# Nanobody mutations against a bacterial DUF3024 domain-containing protein

Target, a DUF3024 domain-containing protein: MRMLNVLKAFQSIVKTYTVELFERETNCKRLKATITFIDGSKLFIKDYNFSSERKYSYHWADRYGKLIIRWDNAPHWHQLTTFPHHKHIGSSERVEPSLEIDLNSVLMFIKRQISD

Starting nanobody, numbered sequentially along the chain: EVQLVESGGGLVQPGGSLRLSCAASGFTISDYAVAWFRQAPGKEREGVSGINTRAGYTYYADSVKGRFTISSDNAKNTVYLQMNSLRPEDTAVYYCARLEYLSDDGIDPDDVKYWGKGTLVTVSS

Predicted starting complex, target first:
Amino acid sequence: MRMLNVLKAFQSIVKTYTVELFERETNCKRLKATITFIDGSKLFIKDYNFSSERKYSYHWADRYGKLIIRWDNAPHWHQLTTFPHHKHIGSSERVEPSLEIDLNSVLMFIKRQISD
Amino acid sequence: EVQLVESGGGLVQPGGSLRLSCAASGFTISDYAVAWFRQAPGKEREGVSGINTRAGYTYYADSVKGRFTISSDNAKNTVYLQMNSLRPEDTAVYYCARLEYLSDDGIDPDDVKYWGKGTLVTVSS
């Protein structure tokens, strides 16, 4: 129920949401979901937890589908201080360190951008 | 009802060209990303190219850059894939797909909500 608790904490910016995949097994948790925000932008969520590793992608796009920010932990950017965590701003080629590494921190970031 | 109908596949010699069409119904192609995937025998389905007209960008897999061109005709609600300089390794079933979003560094079959039935392209001498 972590997803539902997070959605309630951020309900002021959430217009609607869909959970496309939710699996919980002994050593594997998978979440795939989509949040539509009150400004029409969307967050596409993939958060896969295996017993020894985690893979996530949070893709934030405007109402037209243009990338705003994508947060992920694919291990391609070894030079970043937050490796493997990083964010792509505006395009996949513009990569920065990221302190946002989970759904809660990503939603806090988005809330600040949509609200005051 | 959302439908994607591919056409234009066939047999062509190496170095030849084909144009695939994807006629969409049940949605407006400029409101979503539309992409082409392909599946060669014994291989997994892989992303080939995608277009998001409203967001103003396209994607091409490295293996097809410079040879394939994706385009759209919004009046006909149709997406095209122009395939030039075809090679035997381009032999595959090509699928049209609707995506909720398009990434400029890759497209993932896991992000596909609707698939077409596919059209076979065979590149053989």
């Amino acid at each position: 129920m972590r997803m539902l608790n997070v959605l309630k904490a951020f309900q002021s910016i959430v217009k609607t949401y869909t959970v496309e995949l939710f699996e919980r097994e002994t050593n594997c948790k998978r979440l795939k979901a989509t949040i539509t925000f009150i400004d029409g932008s969307k967050l596409f969520i993939k958060d896969y937890n295996f017993s020894s590793e985690r893979k996530y992608s949070y893709h934030w796009a405007d109402r037209y589908g243009k990338l705003i920010i994508r947060w992920d932990n694919a291990p391609h950017w070894h030079q970043l201080t937050t490796f493997p965590h990083h964010k792509h701003i505006g395009s996949s080629e513009r990569v920065e360190p990221s302190l946002e590494i989970d759904l809660n921190s990503v939603l806090m970031f988005i809330k600040r951008q949509i609200s005051d | 009802e959302v439908q994607l109908v591919e056409s234009g596949g066939g047999l062509v010699q190496p170095g030849g060209s084909l144009r695939l069409s994807c006629a969409a119904s049940g949605f407006t192609i400029s409101d979503y990303a539309v992409a082409w995937f392909r599946q060669a025998p014994g291989k997994e389905r892989e992303g080939v190219s995608g277009i998001n007209t409203r967001a103003g960008y396209t994607y091409y897999a490295d293996s097809v850059k410079g040879r394939f061109t994706i385009s759209s005709d919004n009046a006909k609600n149709t997406v095209y894939l122009q395939m030039n300089s075809l090679r035997p390794e381009d032999t595959a079933v090509y699928y049209c797909a609707r995506l909720e979003y398009l990434s400029d560094d890759g497209i993932d079959p896991d992000d596909v909500k609707y698939w077409g039935k596919g059209t076979l392209v065979t590149v053989s001498s």

Nothing here was measured in an assay; all structures and effects on binding were predicted by a model.

## Trial 1: N52T/Y57L/D104T

N52T/Y57L/D104T was a predicted regression from the starting design, which remained the parent. In the binder's CDR2, Asn52 and Tyr57 had only grazed the target's Tyr64–Leu67 loop, while Asp104 in CDR3 had hydrogen-bonded to target Ser92. The variant could not be placed reliably on the target, so the loss could not be traced to any one mutation.

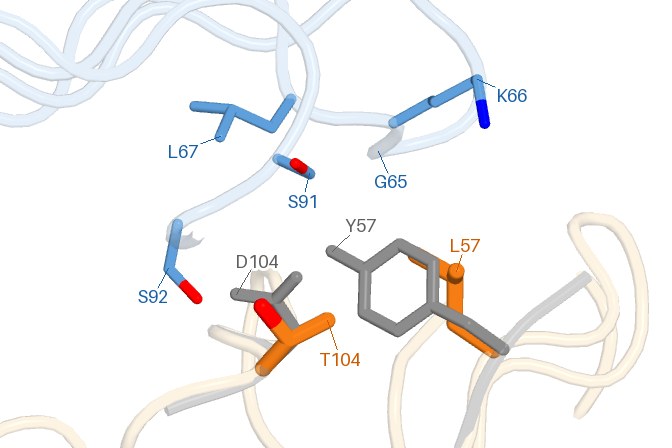
Y57L and D104T overlaid on the parent's pose near target Lys66, Leu67 and Ser92, with old side chains gray, new ones orange and target residues blue. Here and below, any dashes link polar atoms that lie close in one sampled model; a bond that most other predictions lack is treated as absent in the text.

## Trial 2: E100G/Y101S/D111W

With E100G/Y101S/D111W, affinity was expected to decrease. In the parent's CDR3, Glu100 and Tyr101 rested against target Phe44, Tyr101 also met target His59, and Asp111 formed a salt bridge with target Lys46. No dependable pose emerged for the variant. Shrinking two side chains and removing an acid plausibly cost both packing and charge pairing on the target's strands.

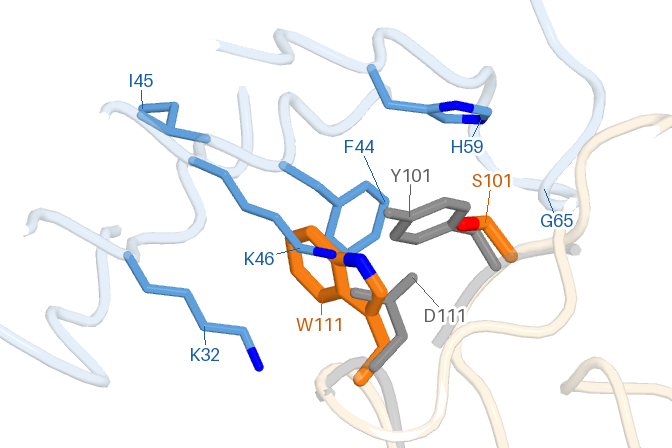
D111W and Y101S overlaid on the parent's pose, with target Phe44, Lys46 and His59.

## Trial 3: Y57T/Y101Q/D110R

The computed call on Y57T/Y101Q/D110R was worse than the parent. Binder Asp110 had paired with target Lys46 and hydrogen-bonded to target Tyr48 and, through its backbone, Lys32. Arginine would bring a positive charge beside both lysines, while glutamine at 101 would take the aromatic ring away from target Phe44. Either could have hurt, but the variant's placement was uncertain and neither was separated from Y57T.

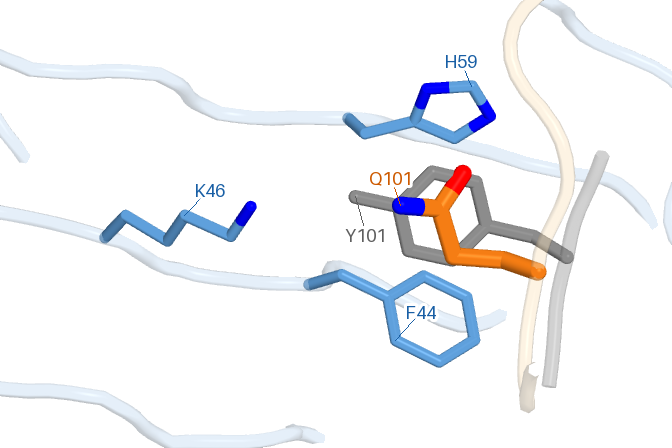
Y101Q with target Phe44, Lys46 and His59.

## Trial 4: Y57D/D105P

When Y57D/D105P was made, modelled recognition of the target deteriorated. Binder Tyr57 had made only glancing contact, whereas Asp105 had formed a salt bridge with target Arg70 and leaned on target Ser92. Proline cannot keep that bridge and restricts the backbone, though without a trustworthy pose its effect could not be distinguished from that of the new acid at 57.

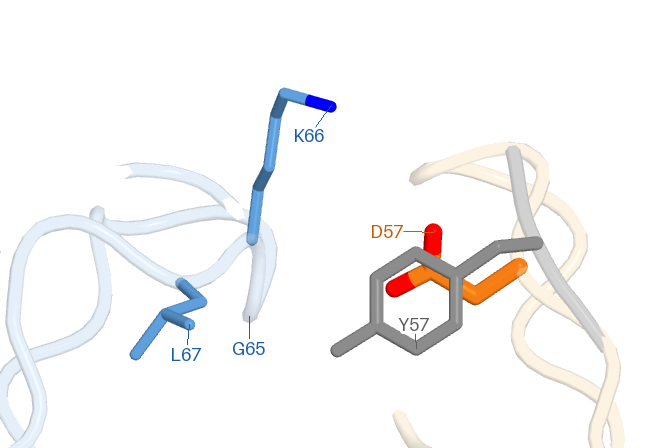
Y57D overlaid on the parent's pose, with target Gly65, Lys66 and Leu67.

## Trial 5: E100R/D104P

Next to the parent, the E100R/D104P variant was predicted to bind better. Binder Glu100 had simply rested on target Phe44. Arg100 kept that contact and reached further across the target, forming a salt bridge with Glu20, lying against Lys32 and hydrogen-bonding to the backbone of Ala33 and Ile45. Arginine's length and hydrogen-bond donors probably suited these strands.

Binder Pro104 gave up the aspartate's bonds to target Ser92 and settled against target Leu67 and Ser91, while binder Tyr101 gained a hydrogen bond to target Arg70. Neither mutation could be credited alone, and both were carried into the new parent.

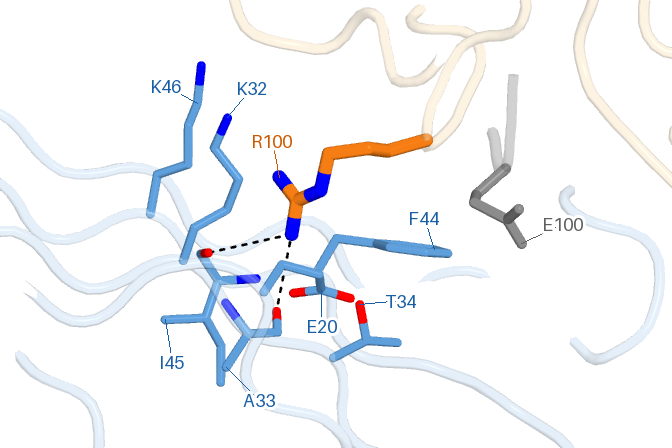
E100R with target Glu20, Lys32, Ala33, Phe44 and Ile45.

## Trial 6: R100E/S103L

The model's read on R100E/S103L was a large loss in affinity. Restoring glutamate removed the binder side chain that had bonded to target Glu20 and the strand backbone. Leucine added bulk where binder Ser103 had only brushed target His59 and Arg70. The complex was too uncertain to show which change mattered more.

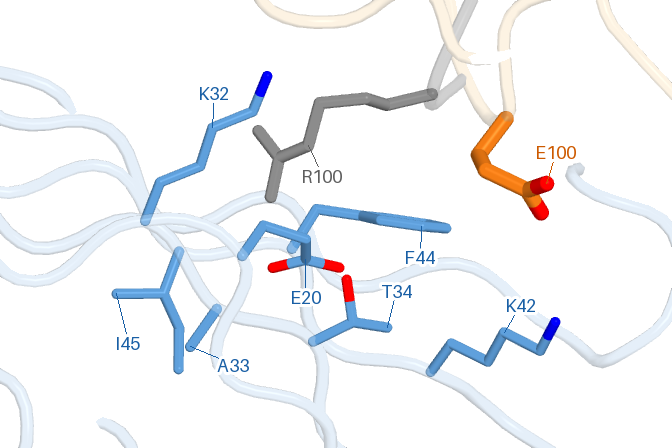
R100E with target Glu20, Lys32, Ala33 and Phe44.

## Trial 7: D110E

D110E came out as a predicted regression from the parent. Binder Asp110 had formed salt bridges with both Lys32 and Lys46 of the target. Glu110 kept the hydrogen bonds to target Lys32 and Tyr48 but lost both bridges, suggesting that one extra methylene carried the charge out of position.

Elsewhere, binder Ala55 and Arg100 lost hydrogen bonds to the backbone of target Tyr64 and Ile45, respectively. Binder Asp105 gained a bridge to target Arg70 but also approached the like charge of target Asp72.

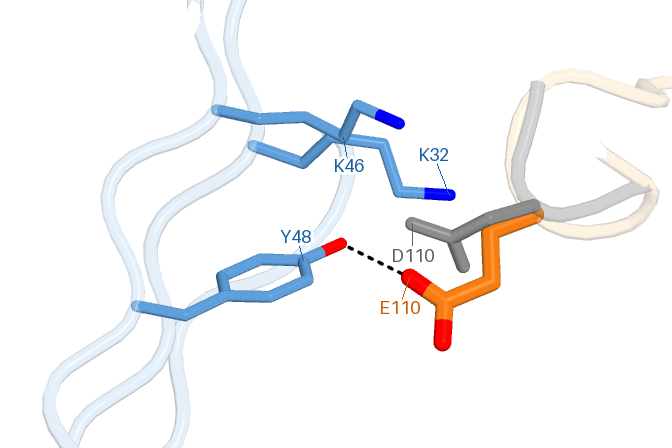
D110E with target Lys32, Lys46 and Tyr48.

## Trial 8: S103T

With S103T, predicted affinity fell sharply. Binder Ser103 had made little contact with target His59 and Arg70, and threonine keeps its hydroxyl while adding only a methyl group. Yet the variant found no convincing position on the target. The contacts did not explain so large an effect.

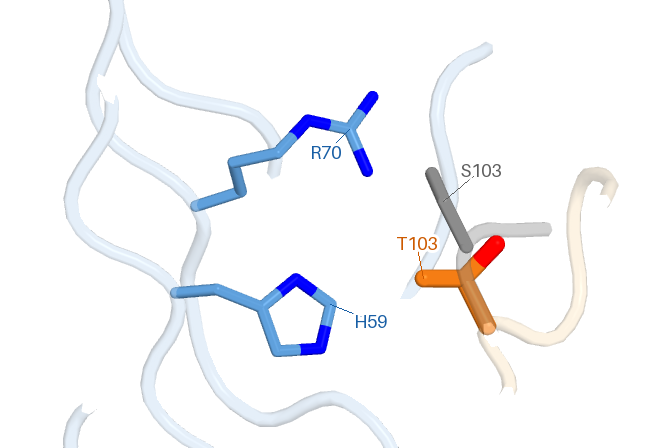
S103T with target His59 and Arg70.

## Trial 9: Y57W/D110E

For Y57W/D110E, the computed verdict was far worse than the parent. Binder Tyr57 had lain against target Lys66, and Asp110 had bridged target Lys32 and Lys46; the new contacts could not be established. Because D110E alone had cost less on the same parent, the bulkier tryptophan probably added to the damage.

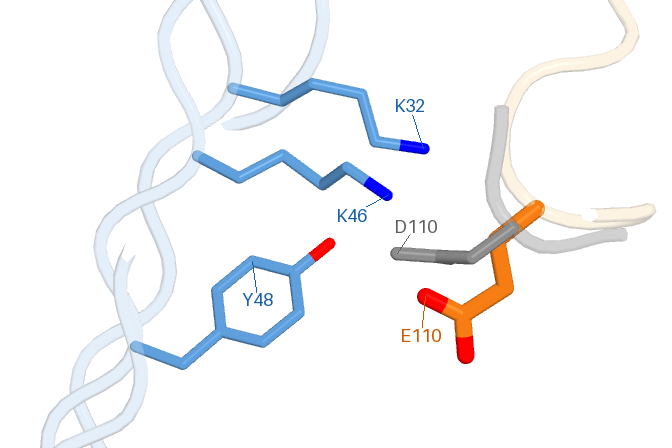
D110E with target Lys32, Lys46 and Tyr48.

## Trial 10: I29V

Once I29V was made, modelled recognition improved. This CDR1 position had no persistent contact with the target as either isoleucine or valine, so the interface offered no explanation. An indirect effect on the binder's loops was possible but not shown. The variant became the parent.

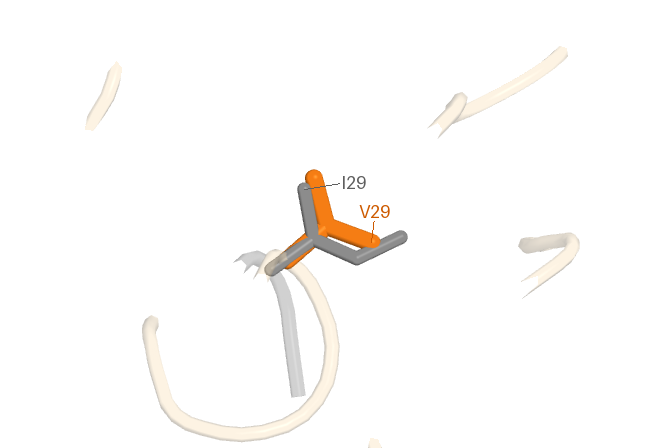
I29V, with no target residue near enough to be drawn.

## Trial 11: Y57T/L99A/K113N

Compared with the parent, the Y57T/L99A/K113N variant was predicted to bind better. Binder Tyr57 had rested on target Lys66 and hydrogen-bonded to the backbone of target Leu67, whereas Thr57 merely skimmed Lys66. CDR3 positions 99 and 113 had no lasting target contact before or after. The contacts therefore did not account for the gain, and all three mutations were carried forward together.

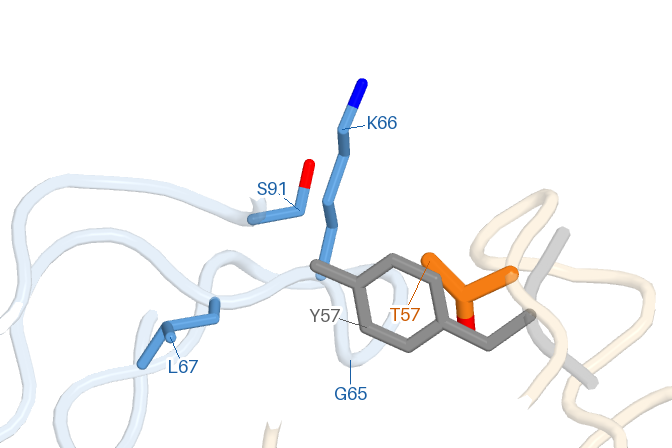
Y57T with target Gly65, Lys66, Leu67 and Ser91.

## Trial 12: S103K

S103K read as a large loss in predicted affinity. Binder Ser103 had sat lightly by target His59 and Arg70, but Lys103 formed a salt bridge with target Glu20 and lay against target Phe44. These partners belong to a different patch, which suggested that the new bridge came at the price of the parent's binding arrangement.

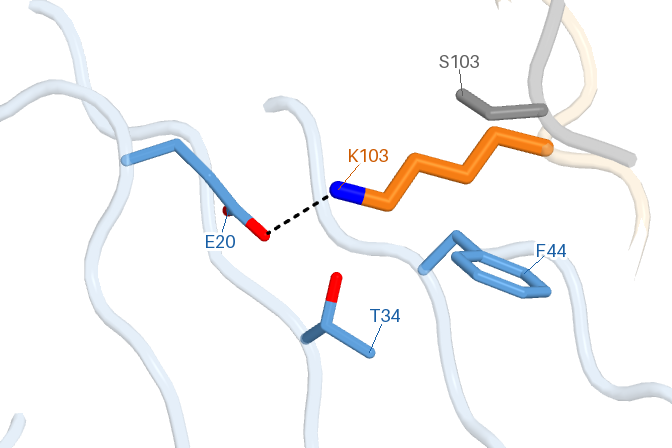
S103K with target Glu20, Thr34 and Phe44, the parent overlaid on the variant's pose.

## Trial 13: S103Y

S103Y was a large predicted regression from the parent. An aromatic ring replaced the binder's small serine near target His59 and Arg70, and no reliable complex resulted. Together with threonine and lysine, this suggested that the CDR3 loop preferred a small residue here, even one making little contact.

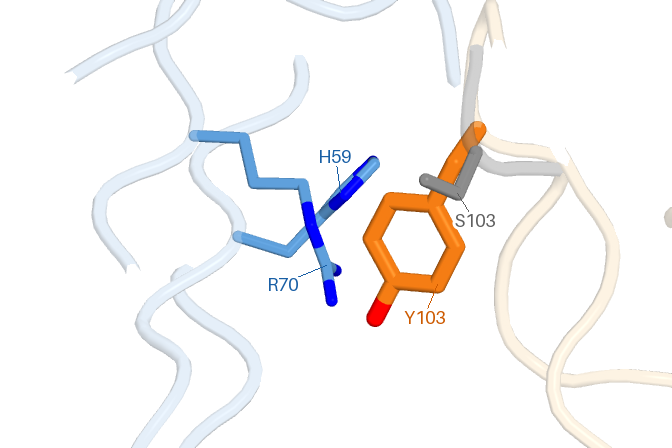
S103Y overlaid on the parent's pose, with target His59 and Arg70.

## Trial 14: T58I

With T58I, affinity was expected to stay about the same. Neither threonine nor isoleucine at this CDR2 position engaged the target consistently, so losing the hydroxyl probably mattered little to the interface. The mutation was not kept.

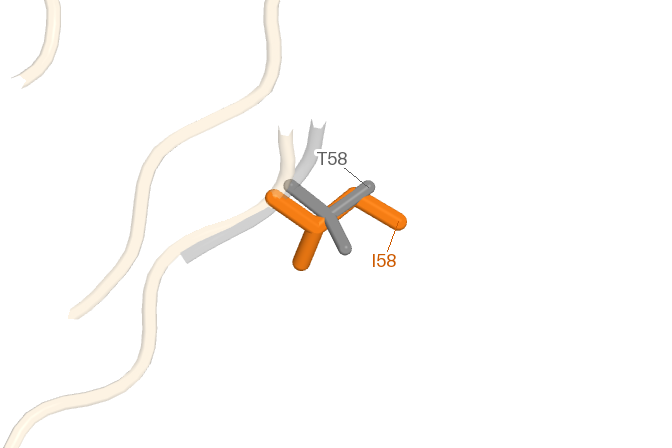
T58I, with no target residue near enough to be drawn.

## Trial 15: A55Y/L102Q

The computed call on A55Y/L102Q was far worse than the parent. Binder Ala55 had nestled against target Gly65 and Lys66, with a backbone-to-backbone hydrogen bond to target Tyr64. Tyr55 touched target Tyr64 and Lys66 but lacked that bond, perhaps because its ring held the main chains apart. Binder position 102 stayed in marginal contact with target His59, while neighbouring Tyr101 lost its hydrogen bond to target Arg70.

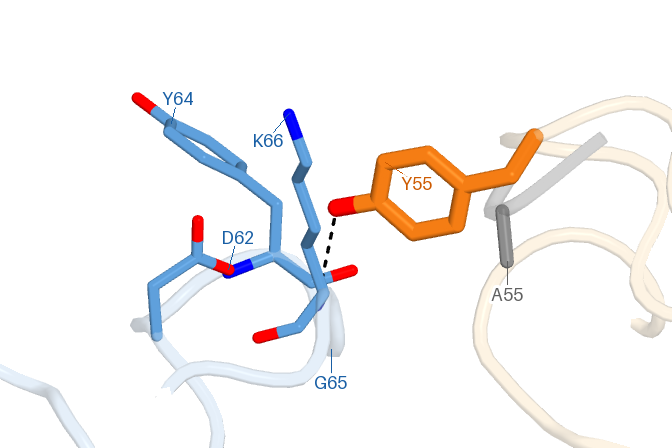
A55Y with target Asp62, Tyr64, Gly65 and Lys66, the parent overlaid on the variant's pose.

## Trial 16: R100E/S103T

When R100E/S103T was made, modelled recognition deteriorated. In this parent, Arg100 lay against target Lys32 and Phe44 and hydrogen-bonded to the backbone of target Ala33; Glu100 retained only the Phe44 contact. Binder Thr103 pressed on target Arg70, which lost its hydrogen bond to binder Tyr101, and binder Asp110 lost its bridge to target Lys32.

The decline was smaller than with S103T alone on an earlier parent, so the cost of threonine apparently depended on the surrounding sequence.

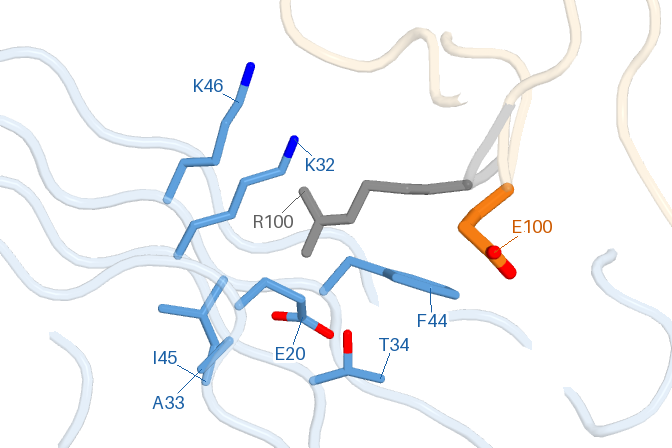
R100E with target Glu20, Lys32, Ala33 and Phe44.

## Trial 17: A55Y

Next to the parent, the A55Y variant was predicted to bind far worse, even without L102Q. Binder Tyr55 gained a hydrogen bond to target Asp62 and contacted target Tyr64, Gly65 and Lys66, but again lacked alanine's main-chain bond to Tyr64. Binder Arg100 also came close to the like charge of target Lys32. A close backbone approach seemed to be worth more here than added side-chain contact, and alanine stayed.

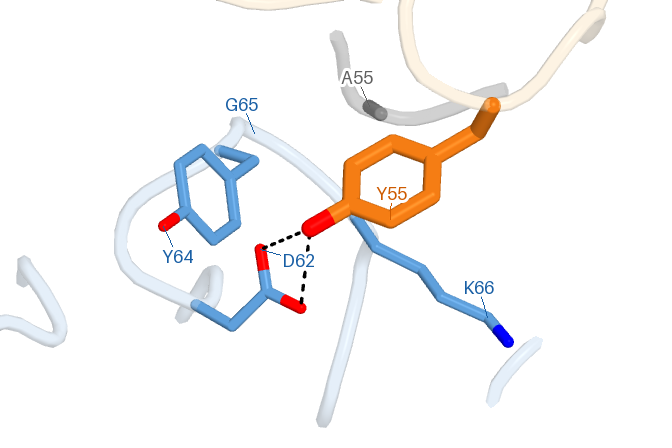
A55Y with target Asp62, Tyr64, Gly65 and Lys66.

## The resulting design: I29V/Y57T/L99A/E100R/D104P/K113N

The best design was the one from trial 11. It was predicted to bind far better than the starting nanobody, with moderate confidence in its modelled interface.

Final sequence: EVQLVESGGGLVQPGGSLRLSCAASGFTVSDYAVAWFRQAPGKEREGVSGINTRAGTTYYADSVKGRFTISSDNAKNTVYLQMNSLRPEDTAVYYCARARYLSPDGIDPDDVNYWGKGTLVTVSS

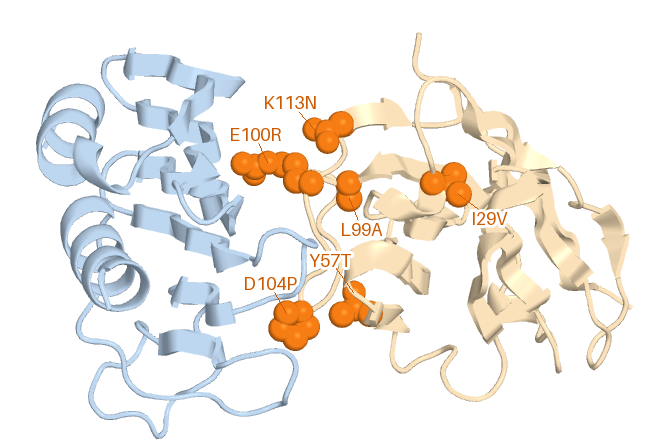
The whole final complex, with the target pale blue, the binder pale orange and side chains that differ from the start as orange spheres.

## What this target wants from a binder

The predictions favored an interface carried mainly by CDR3 on the target's strands. Binder Asp108, Asp110 and Asp111 supplied negative charge around target Lys46. Position 110 did better with the shorter acid, which also engaged target Lys32 and Tyr48. Binder Arg100 and Tyr101 covered target Phe44 with long or aromatic side chains that also hydrogen-bonded to the target's Ala33 backbone and Arg70, respectively. Binder Pro104, introduced together with Arg100, met target Leu67, and Asp105 hydrogen-bonded to target His88.

In CDR2, the favored design set Arg54 against target Tyr64 and kept a small Ala55 whose backbone could bond to that loop. A large residue at binder position 57 was not required.

The predictions argued against tyrosine at binder position 55, glutamate at 110 and enlarging Ser103. Combinations that removed Tyr101 or Arg100 also fared poorly. A new salt bridge or hydrogen bond was not enough when it came with the loss of the existing fit.